# Nanobody variants against an HPt domain-containing protein from Eubacteriales

Target: MVDFHKLRELGFDSENAKERFLGSEEFYFSCMKIYIRANDIAKLTELCRACDWENALECVHTMKGSTGNLALYGLYSHYSAMTDLFRSGEPLKAASLLPEAQEMEEKMRSAAGFYSAPEDV

Starting nanobody (binder), numbered sequentially: QVQLQESGGGLVQPGGSLRLSCAASGLSDDVLQESWYRQAPGKERELVATTLSALGATQYADSVKGRFTISRDNAKNTVSLQMNSLKPEDTAVYYCNLYVYRSGRVYQYWGQGTQVTVSS

Predicted structure:
């Protein structure tokens, strides 16, 4: 179901995740589905396009927390950088990081098997 | 700095209840997860209950599901463990724990522990 090898390209820390998720791949996957179903990357994309920087900051800060919960520390660090840029009054610089975020989010969805089969059990 | 203080432990009869609390100070938006662990004599420390800060997901060890409830009060910066239908095998030192991501690493911060004894 989840391709943990691909997740490591996104900074996935398997030892940390194993400890925090009681060794349960099922629990981890259920948490991953919460994040994917929220679809915050699409929300962030729309907010940045509208130059709604206050709401974009709120959105990316949530994504920072969620990716940290999922032990996806590459994404966490990327969203932390975006958060810092928004807070320092550099929203155009923050938004310039969005294309890389979109690429990483697509890799995460692929690794989670979200698009591979409609019902895999 | 992050500091954790547990309270609410004690002696209780089987079937009884206790509520543990953990007061936290020095928190930041780098906190990932708040947890309760326990350690019985001669055993390794084990995760009992956890709550994921941003996703809001909770999970419990199988041995406590349906009996224990973890909750957070953001206004007081406290995390609590409501422990119902206590059994002698729940006897342990209970520790509050935070997972924090900082400088490319995950850190754990521990409280001092509070003793829970379930005995007739």
């Amino acid at each position: 179901m989840v391709d943990f090898h691909k997740l490591r390209e996104l900074g996935f820390d398997s030892e940390n995740a194993k400890e925090r998720f009681l060794g349960s791949e099922e629990f981890y996957f259920s948490c991953m589905k919460i994040y994917i179903r929220a679809n915050d990357i699409a929300k962030l994309t729309e907010l940045c396009r509208a130059c709604d920087w206050e709401n974009a900051l709120e959105c990316v800060h949530t994504m920072k927390g969620s990716t940290g919960n999922l032990a996806l520390y590459g994404l966490y660090s990327h969203y932390s950088a975006m958060t810092d840029l928004f807070r320092s009054g550099e929203p155009l610089k923050a938004a310039s990081l969005l294309p890389e975020a979109q690429e990483m989010e697509e890799k995460m969805r692929s690794a989670a098997g979200f698009y591979s089969a409609p019902e895999d059990v | 700095q992050v500091q954790l203080q547990e309270s609410g432990g004690g002696l209780v009869q089987p079937g009884g209840s206790l509520r543990l609390s953990c007061a936290a100070s020095g928190l930041s938006d780098d906190v990932l997860q708040e947890s309760w662990y326990r350690q019985a004599p001669g055993k390794e420390r084990e995760l009992v209950a956890t709550t994921l800060s941003a996703l809001g997901a909770t999970q419990y060890a199988d041995s406590v599901k349906g009996r224990f409830t973890i909750s957070r009060d953001n206004a007081k910066n406290t995390v609590s463990l409501q422990m119902n239908s206590l059994k002698p095998e729940d006897t342990a030192v209970y520790y509050c724990n935070l997972y924090v991501y900082r400088s490319g690493r995950v850190y754990q911060y521990w409280g001092q522990g509070t003793q829970v004894t379930v005995s007739s």

All structures and binding effects described here were computed rather than measured.

## 1. Y101P

Binder Tyr101, in CDR3, rested against target Tyr73 and Tyr76. Compared with the parent (the best design so far), Y101P produced equivalent predicted binding. Proline only grazed Tyr76, and CDR1 lost polar contacts, so the interface did not explain this tolerance. The starting design remained the parent.

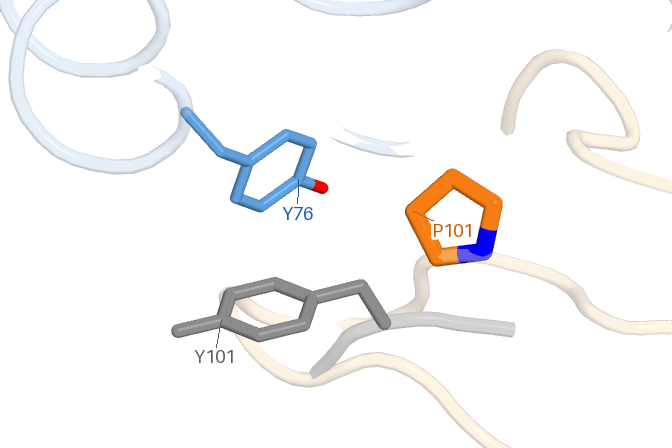
Y101P near target Tyr76, with the old binder overlaid on the new pose (old side chain gray, new orange, target residues blue). Dashes in these pictures mark polar contacts in a single prediction; the text follows the consensus of the predictions, so the two can differ.

## 2. A54L

Binder Ala54, in CDR2, lay against target Gly65, and its backbone hydrogen-bonded to target Asn69. The A54L variant was predicted to bind far worse and was discarded. It could not be placed reliably, probably because leucine was too bulky for so close an approach to the helix.

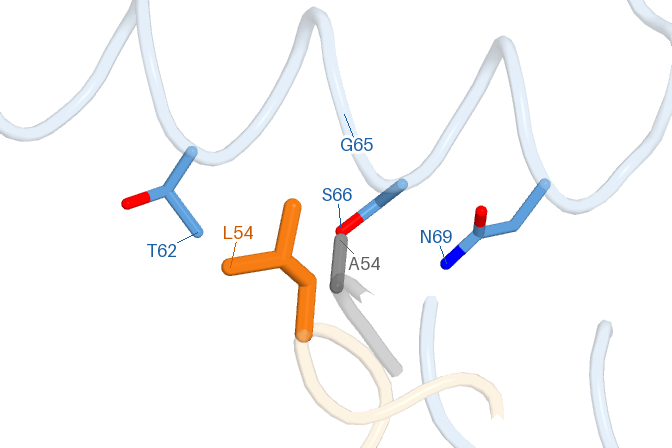
A54L with target Thr62, Gly65, Ser66 and Asn69.

## 3. D30N/L52R/S53D

CDR1 Asp30 formed a salt bridge with target Lys64 and a hydrogen bond with Tyr76. In CDR2, Leu52 contacted target Phe21 and Asn69, while Ser53 brushed Asn69. The change severely hurt predicted binding and was rejected. No dependable pose emerged. Introducing charges beside a hydrophobic patch was a plausible but unisolated cause.

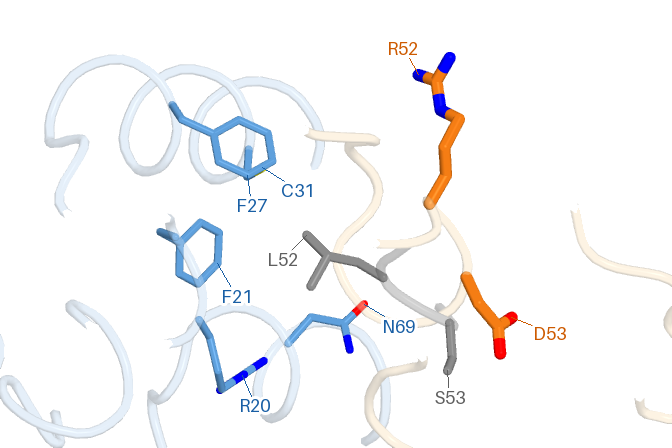
L52R/S53D overlaid on the earlier pose, with target Phe21, Phe27, Cys31 and Asn69.

## 4. L32S/Q33W

CDR1 Leu32 packed against target Arg20, Gly68 and Tyr73, with a backbone hydrogen bond to Asn69; neighboring Gln33 hydrogen-bonded to Arg20. The variant underperformed the parent in predicted binding and was dropped. Serine scarcely reached Asn69, and tryptophan touched Arg20 without hydrogen bonding. Either loss could have loosened the loop.

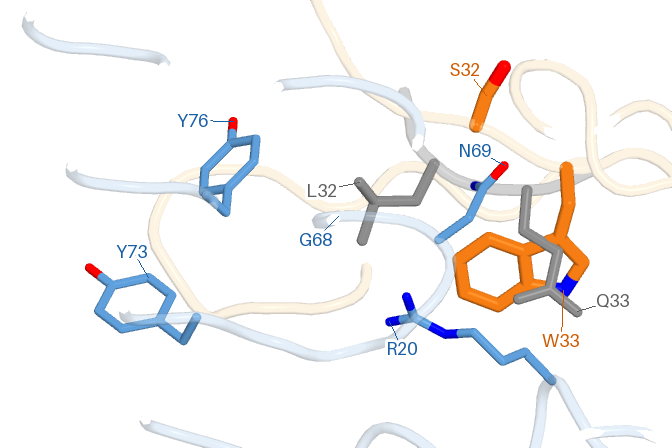
L32S/Q33W with target Arg20, Gly68, Asn69 and Tyr73.

## 5. D29Y

CDR1 Asp29 hydrogen-bonded to target His61 and formed salt bridges with Lys64 and Arg87. D29Y produced similar predicted binding, leaving the parent unchanged. Tyrosine made no persistent contact, but new hydrogen bonds, from the binder's Leu32 backbone to target Arg20 and from Tyr101 to target Ser77, may have compensated.

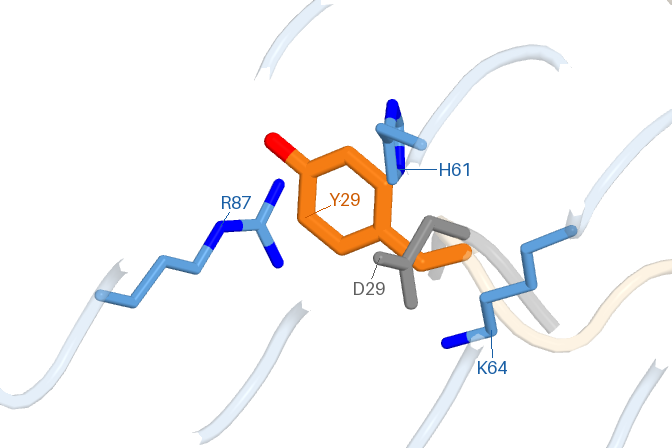
D29Y with target His61, Lys64 and Arg87.

## 6. D29Y/Q33I

D29Y was paired with replacement of binder Gln33, which hydrogen-bonded to both the side chain and backbone of target Arg20. This variant was predicted to bind much worse and was discarded. Its placement was uncertain. Because D29Y alone was tolerated, the result implicated Q33I in this background, presumably because isoleucine lacks glutamine's hydrogen-bonding amide.

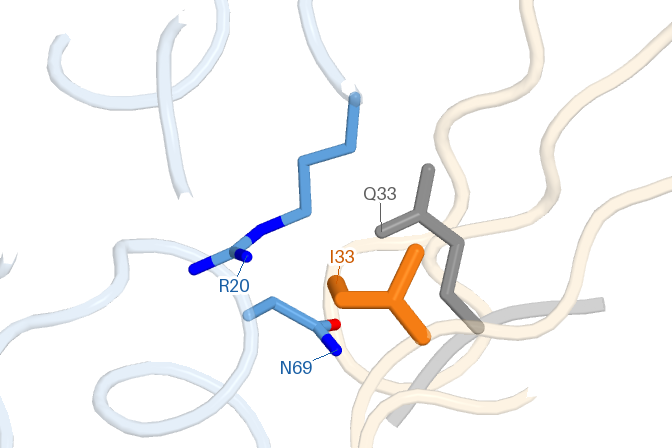
Q33I with target Arg20 and Asn69.

## 7. Q33A/Y99L/Y101G

Binder Gln33 engaged target Arg20. In CDR3, Tyr99 hydrogen-bonded to target Glu19 and contacted Arg20, and Tyr101 leaned on target Tyr73 and Tyr76. The change greatly hurt predicted binding and was rejected. Leucine still met Arg20, but alanine and glycine made only glancing contacts. The combined loss of hydrogen bonds and aromatic packing was probably responsible.

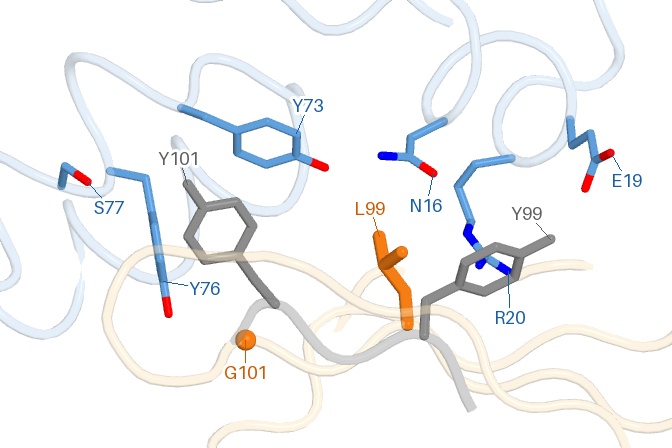
Y99L/Y101G with target Glu19, Arg20, Tyr73 and Tyr76.

## 8. L32T/L55S/Y99E

CDR2 Leu55 nestled among target Cys31, Tyr35, Ser66, Asn69 and Leu70. Binder Leu32 lay against target Gly68 and Tyr73, and Tyr99 hydrogen-bonded to target Glu19. Predicted binding fell far short of the parent's, and the variant was dropped. No credible complex was obtained. Serine may have underfilled a largely hydrophobic pocket, and glutamate may have repelled Glu19.

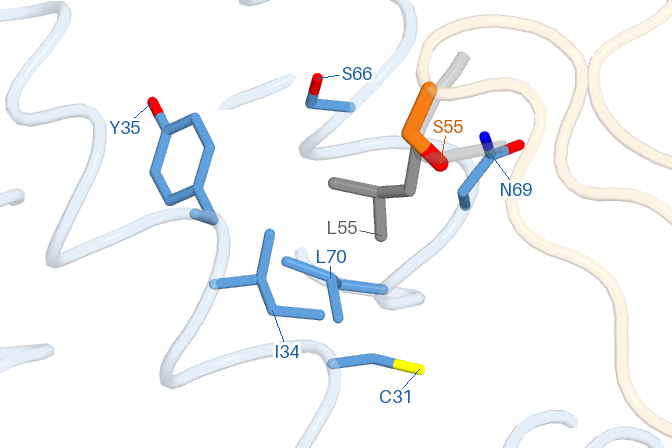
L55S with target Cys31, Ile34, Tyr35 and Leu70.

## 9. A54S/S103G

Binder Ala54 abutted target Gly65, whereas CDR3 Ser103 had no lasting target contact. A54S/S103G produced tighter predicted binding and became the parent. Ser54 kept the backbone hydrogen bond to target Asn69 and also touched Ser66, while Gly103 remained unengaged. Serine seemed small enough to fit where leucine had not, although glycine could instead have helped by relaxing CDR3.

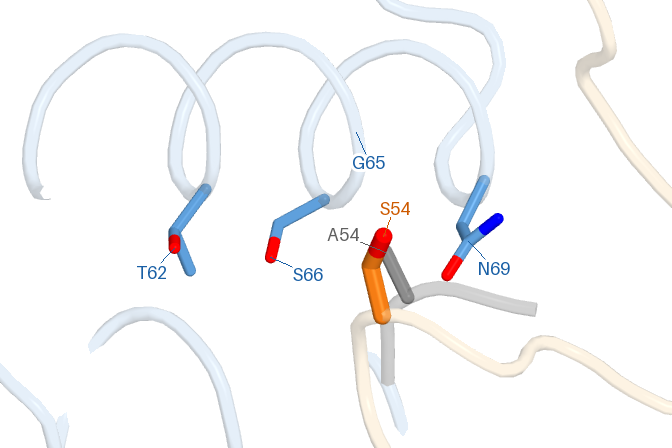
A54S with target Gly65, Ser66 and Asn69.

## 10. D30N

Binder Asp30 paired with target Lys64 and hydrogen-bonded to Tyr76. The D30N variant was predicted to bind better and was carried forward. Asparagine only skimmed Tyr76, but binder Asp29 gained a salt bridge and a backbone hydrogen bond with Lys64. Removing one of two adjacent negative charges may have let the other settle against the lysine. D30N was therefore an unlikely culprit in variant 3.

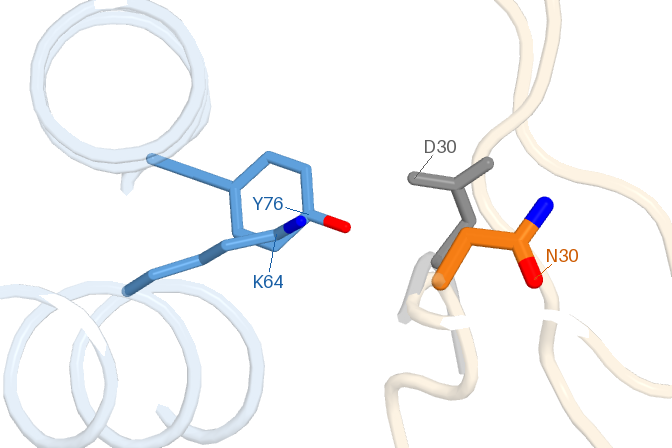
D30N with target Lys64 and Tyr76.

## 11. Y99R/G104P

Binder Tyr99 hydrogen-bonded to target Glu19 and touched Arg20; CDR3 Gly104 had no stable contact. The change hurt predicted binding substantially and was rejected. Arginine formed a salt bridge with Glu19, and proline grazed target Tyr73, but binder Asp29 lost its hydrogen bonds to target His61 and Lys64. A stiffer CDR3 may have disturbed the seating of CDR1.

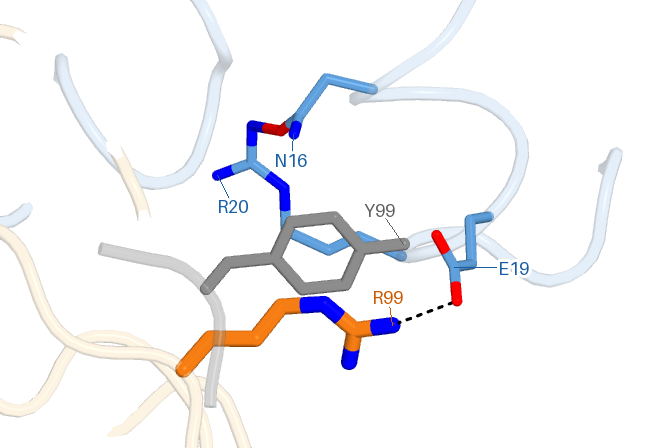
Y99R with target Asn16, Glu19 and Arg20.

## 12. L32I/R105K/V106T

Binder Leu32 contacted target Gly68, Asn69, Tyr73 and Tyr76. In CDR3, Arg105 was unengaged and Val106 touched target Asn16 and Tyr73. Predicted binding paralleled that of the parent, which was retained. Isoleucine added packing and a backbone hydrogen bond with target Arg20, threonine hydrogen-bonded to Asn16, and lysine stayed free. Contacts lost by binder Leu55 and Gln59 may have offset these gains.

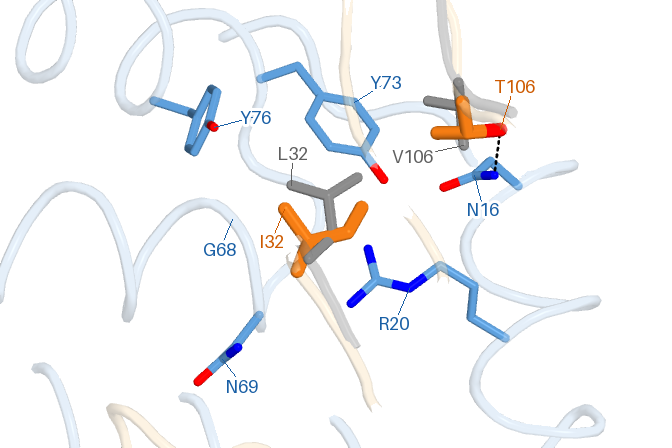
L32I/V106T with target Asn16, Arg20, Asn69 and Tyr73.

## 13. G104P/V106T

Binder Gly104 lacked a regular partner, while Val106 lay against target Asn16 and Tyr73. G104P/V106T produced far looser predicted binding and was discarded. Threonine hydrogen-bonded to Asn16 but left Tyr73, and proline found no steady partner. Binder Asp29 again lost its hydrogen bonds to target His61 and Lys64, suggesting that proline, shared with variant 11, suited this parent poorly.

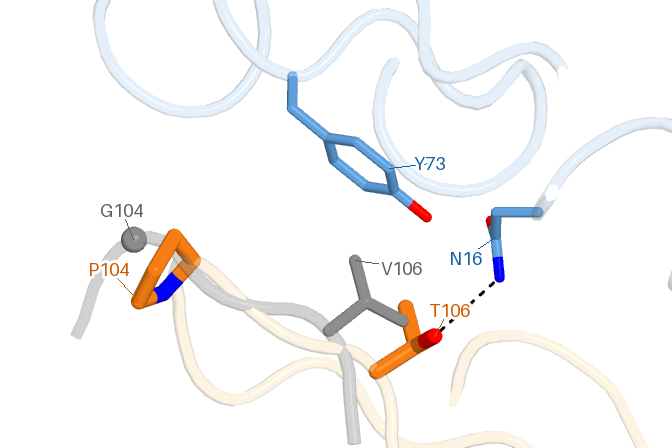
G104P/V106T with target Asn16 and Tyr73.

## 14. L32I/Y99R/G104P

Binder Leu32 packed against target Gly68, Tyr73 and Tyr76, Tyr99 hydrogen-bonded to target Glu19, and Gly104 was unengaged. The variant was predicted to bind better and became the parent.

Isoleucine reached target Arg20, and arginine formed a salt bridge with Glu19 despite the like charge of nearby Arg20. Proline took over Tyr73 from binder Val106, and the binder's Gly103 backbone hydrogen-bonded to that tyrosine. Only L32I separated this design from variant 11, so it was decisive in this background. Isoleucine no longer packed against Tyr73, perhaps leaving room for proline.

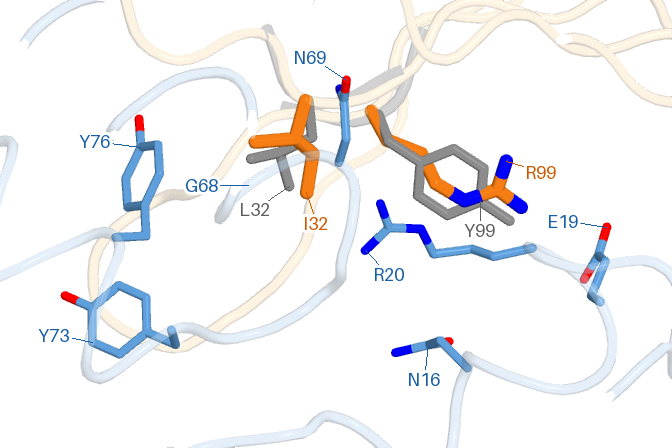
L32I/Y99R with target Glu19, Arg20, Gly68 and Tyr73.

## 15. I32L/Q33N/L52I

Binder Ile32 and Gln33 both engaged target Arg20, while Leu52 contacted target Phe21, Phe27, Cys31 and Asn69. The change sharply hurt predicted binding and was rejected. No trustworthy pose resulted. Reverting position 32 restored the unfavorable combination of variant 11, although asparagine's shorter reach or the different branching at position 52 could also have mattered.

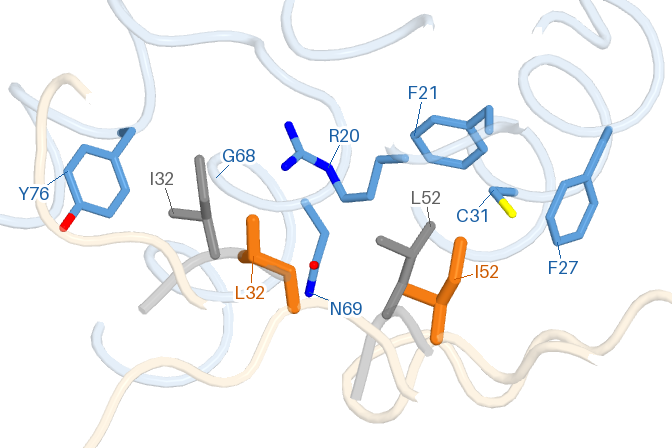
I32L/L52I with target Arg20, Phe21, Phe27 and Cys31.

## 16. Y101M

Binder Tyr101 packed against target Tyr73 and Tyr76. In predicted binding, Y101M greatly underperformed the parent and was dropped. Methionine touched target Gly68 and Tyr76 but not Tyr73, and binder Asp29 and Asn30 lost bonds to target Lys64 and Tyr76, respectively. The ring may have braced the remodeled CDR3, since the starting design had tolerated its replacement by proline.

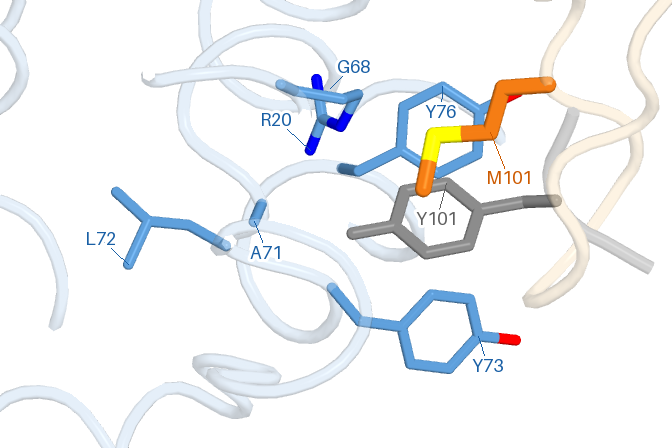
Y101M with target Gly68, Tyr73 and Tyr76.

## 17. D29Y/N30V/I32L

In CDR1, Asp29 engaged target His61, Lys64 and Arg87, Asn30 hydrogen-bonded to target Tyr76, and Ile32 contacted target Arg20, Gly68, Asn69 and Tyr76. The mutations produced much looser predicted binding and were discarded. Tyrosine had no steady partner, valine hardly reached Tyr76, and leucine kept only Gly68. Lost polar anchoring and the reversion at position 32 were both plausible causes.

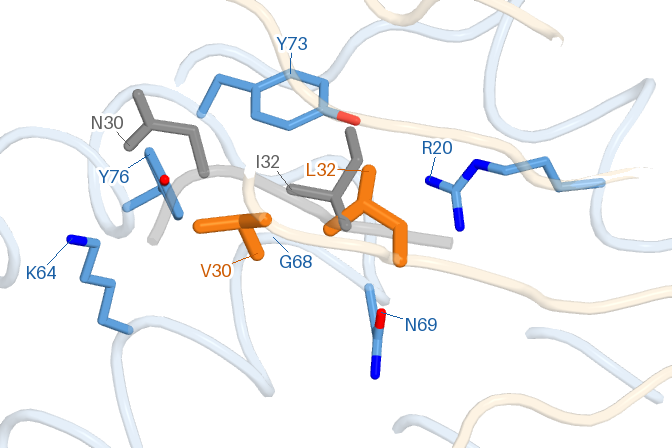
N30V/I32L with target Arg20, Lys64, Gly68 and Tyr76.

## Final design and target preferences

Variant 14 was the best design, carrying D30N/L32I/A54S/Y99R/S103G/G104P. It was predicted to bind far better than the starting nanobody, through a confidently modeled interface.

Final sequence: QVQLQESGGGLVQPGGSLRLSCAASGLSDNVIQESWYRQAPGKERELVATTLSSLGATQYADSVKGRFTISRDNAKNTVSLQMNSLKPEDTAVYYCNLRVYRGPRVYQYWGQGTQVTVSS

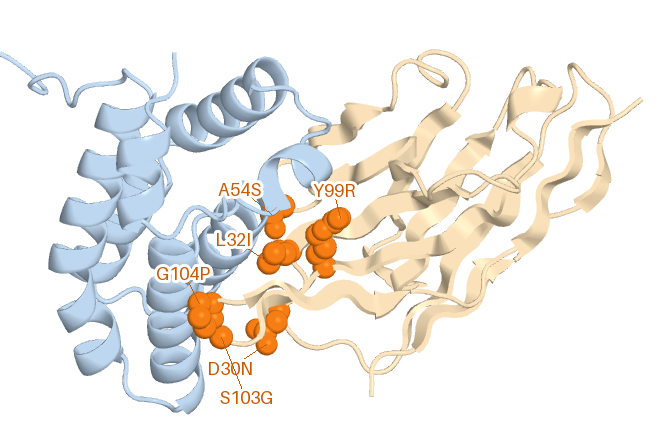
The final complex, with the target pale blue, the binder pale orange and side chains differing from the start as orange spheres.

In CDR2, the predictions favored a small residue at position 54, against target Gly65 and Ser66. Leu52 and Leu55 covered the hydrophobic surface around target Phe21, Phe27, Cys31, Tyr35 and Leu70, although neither was tested alone. Backbones at binder positions 32, 54 and 55 hydrogen-bonded to target Asn69.

In CDR1, they favored Gln33 for hydrogen bonding to target Arg20, and neutral Asn30 beside Asp29, which met target His61, Lys64 and Arg87 but was replaceable in the starting design. In CDR3, Arg99 opposite target Glu19 and Pro104 against target Tyr73 were favored only together with Ile32, and that arrangement preferred aromatic Tyr101.

The predictions argued against bulk at position 54, loss of glutamine at 33, and Pro104 combined with Leu32. Less certainly, they disfavored charged or polar replacements for the CDR2 leucines and an acidic residue facing target Glu19.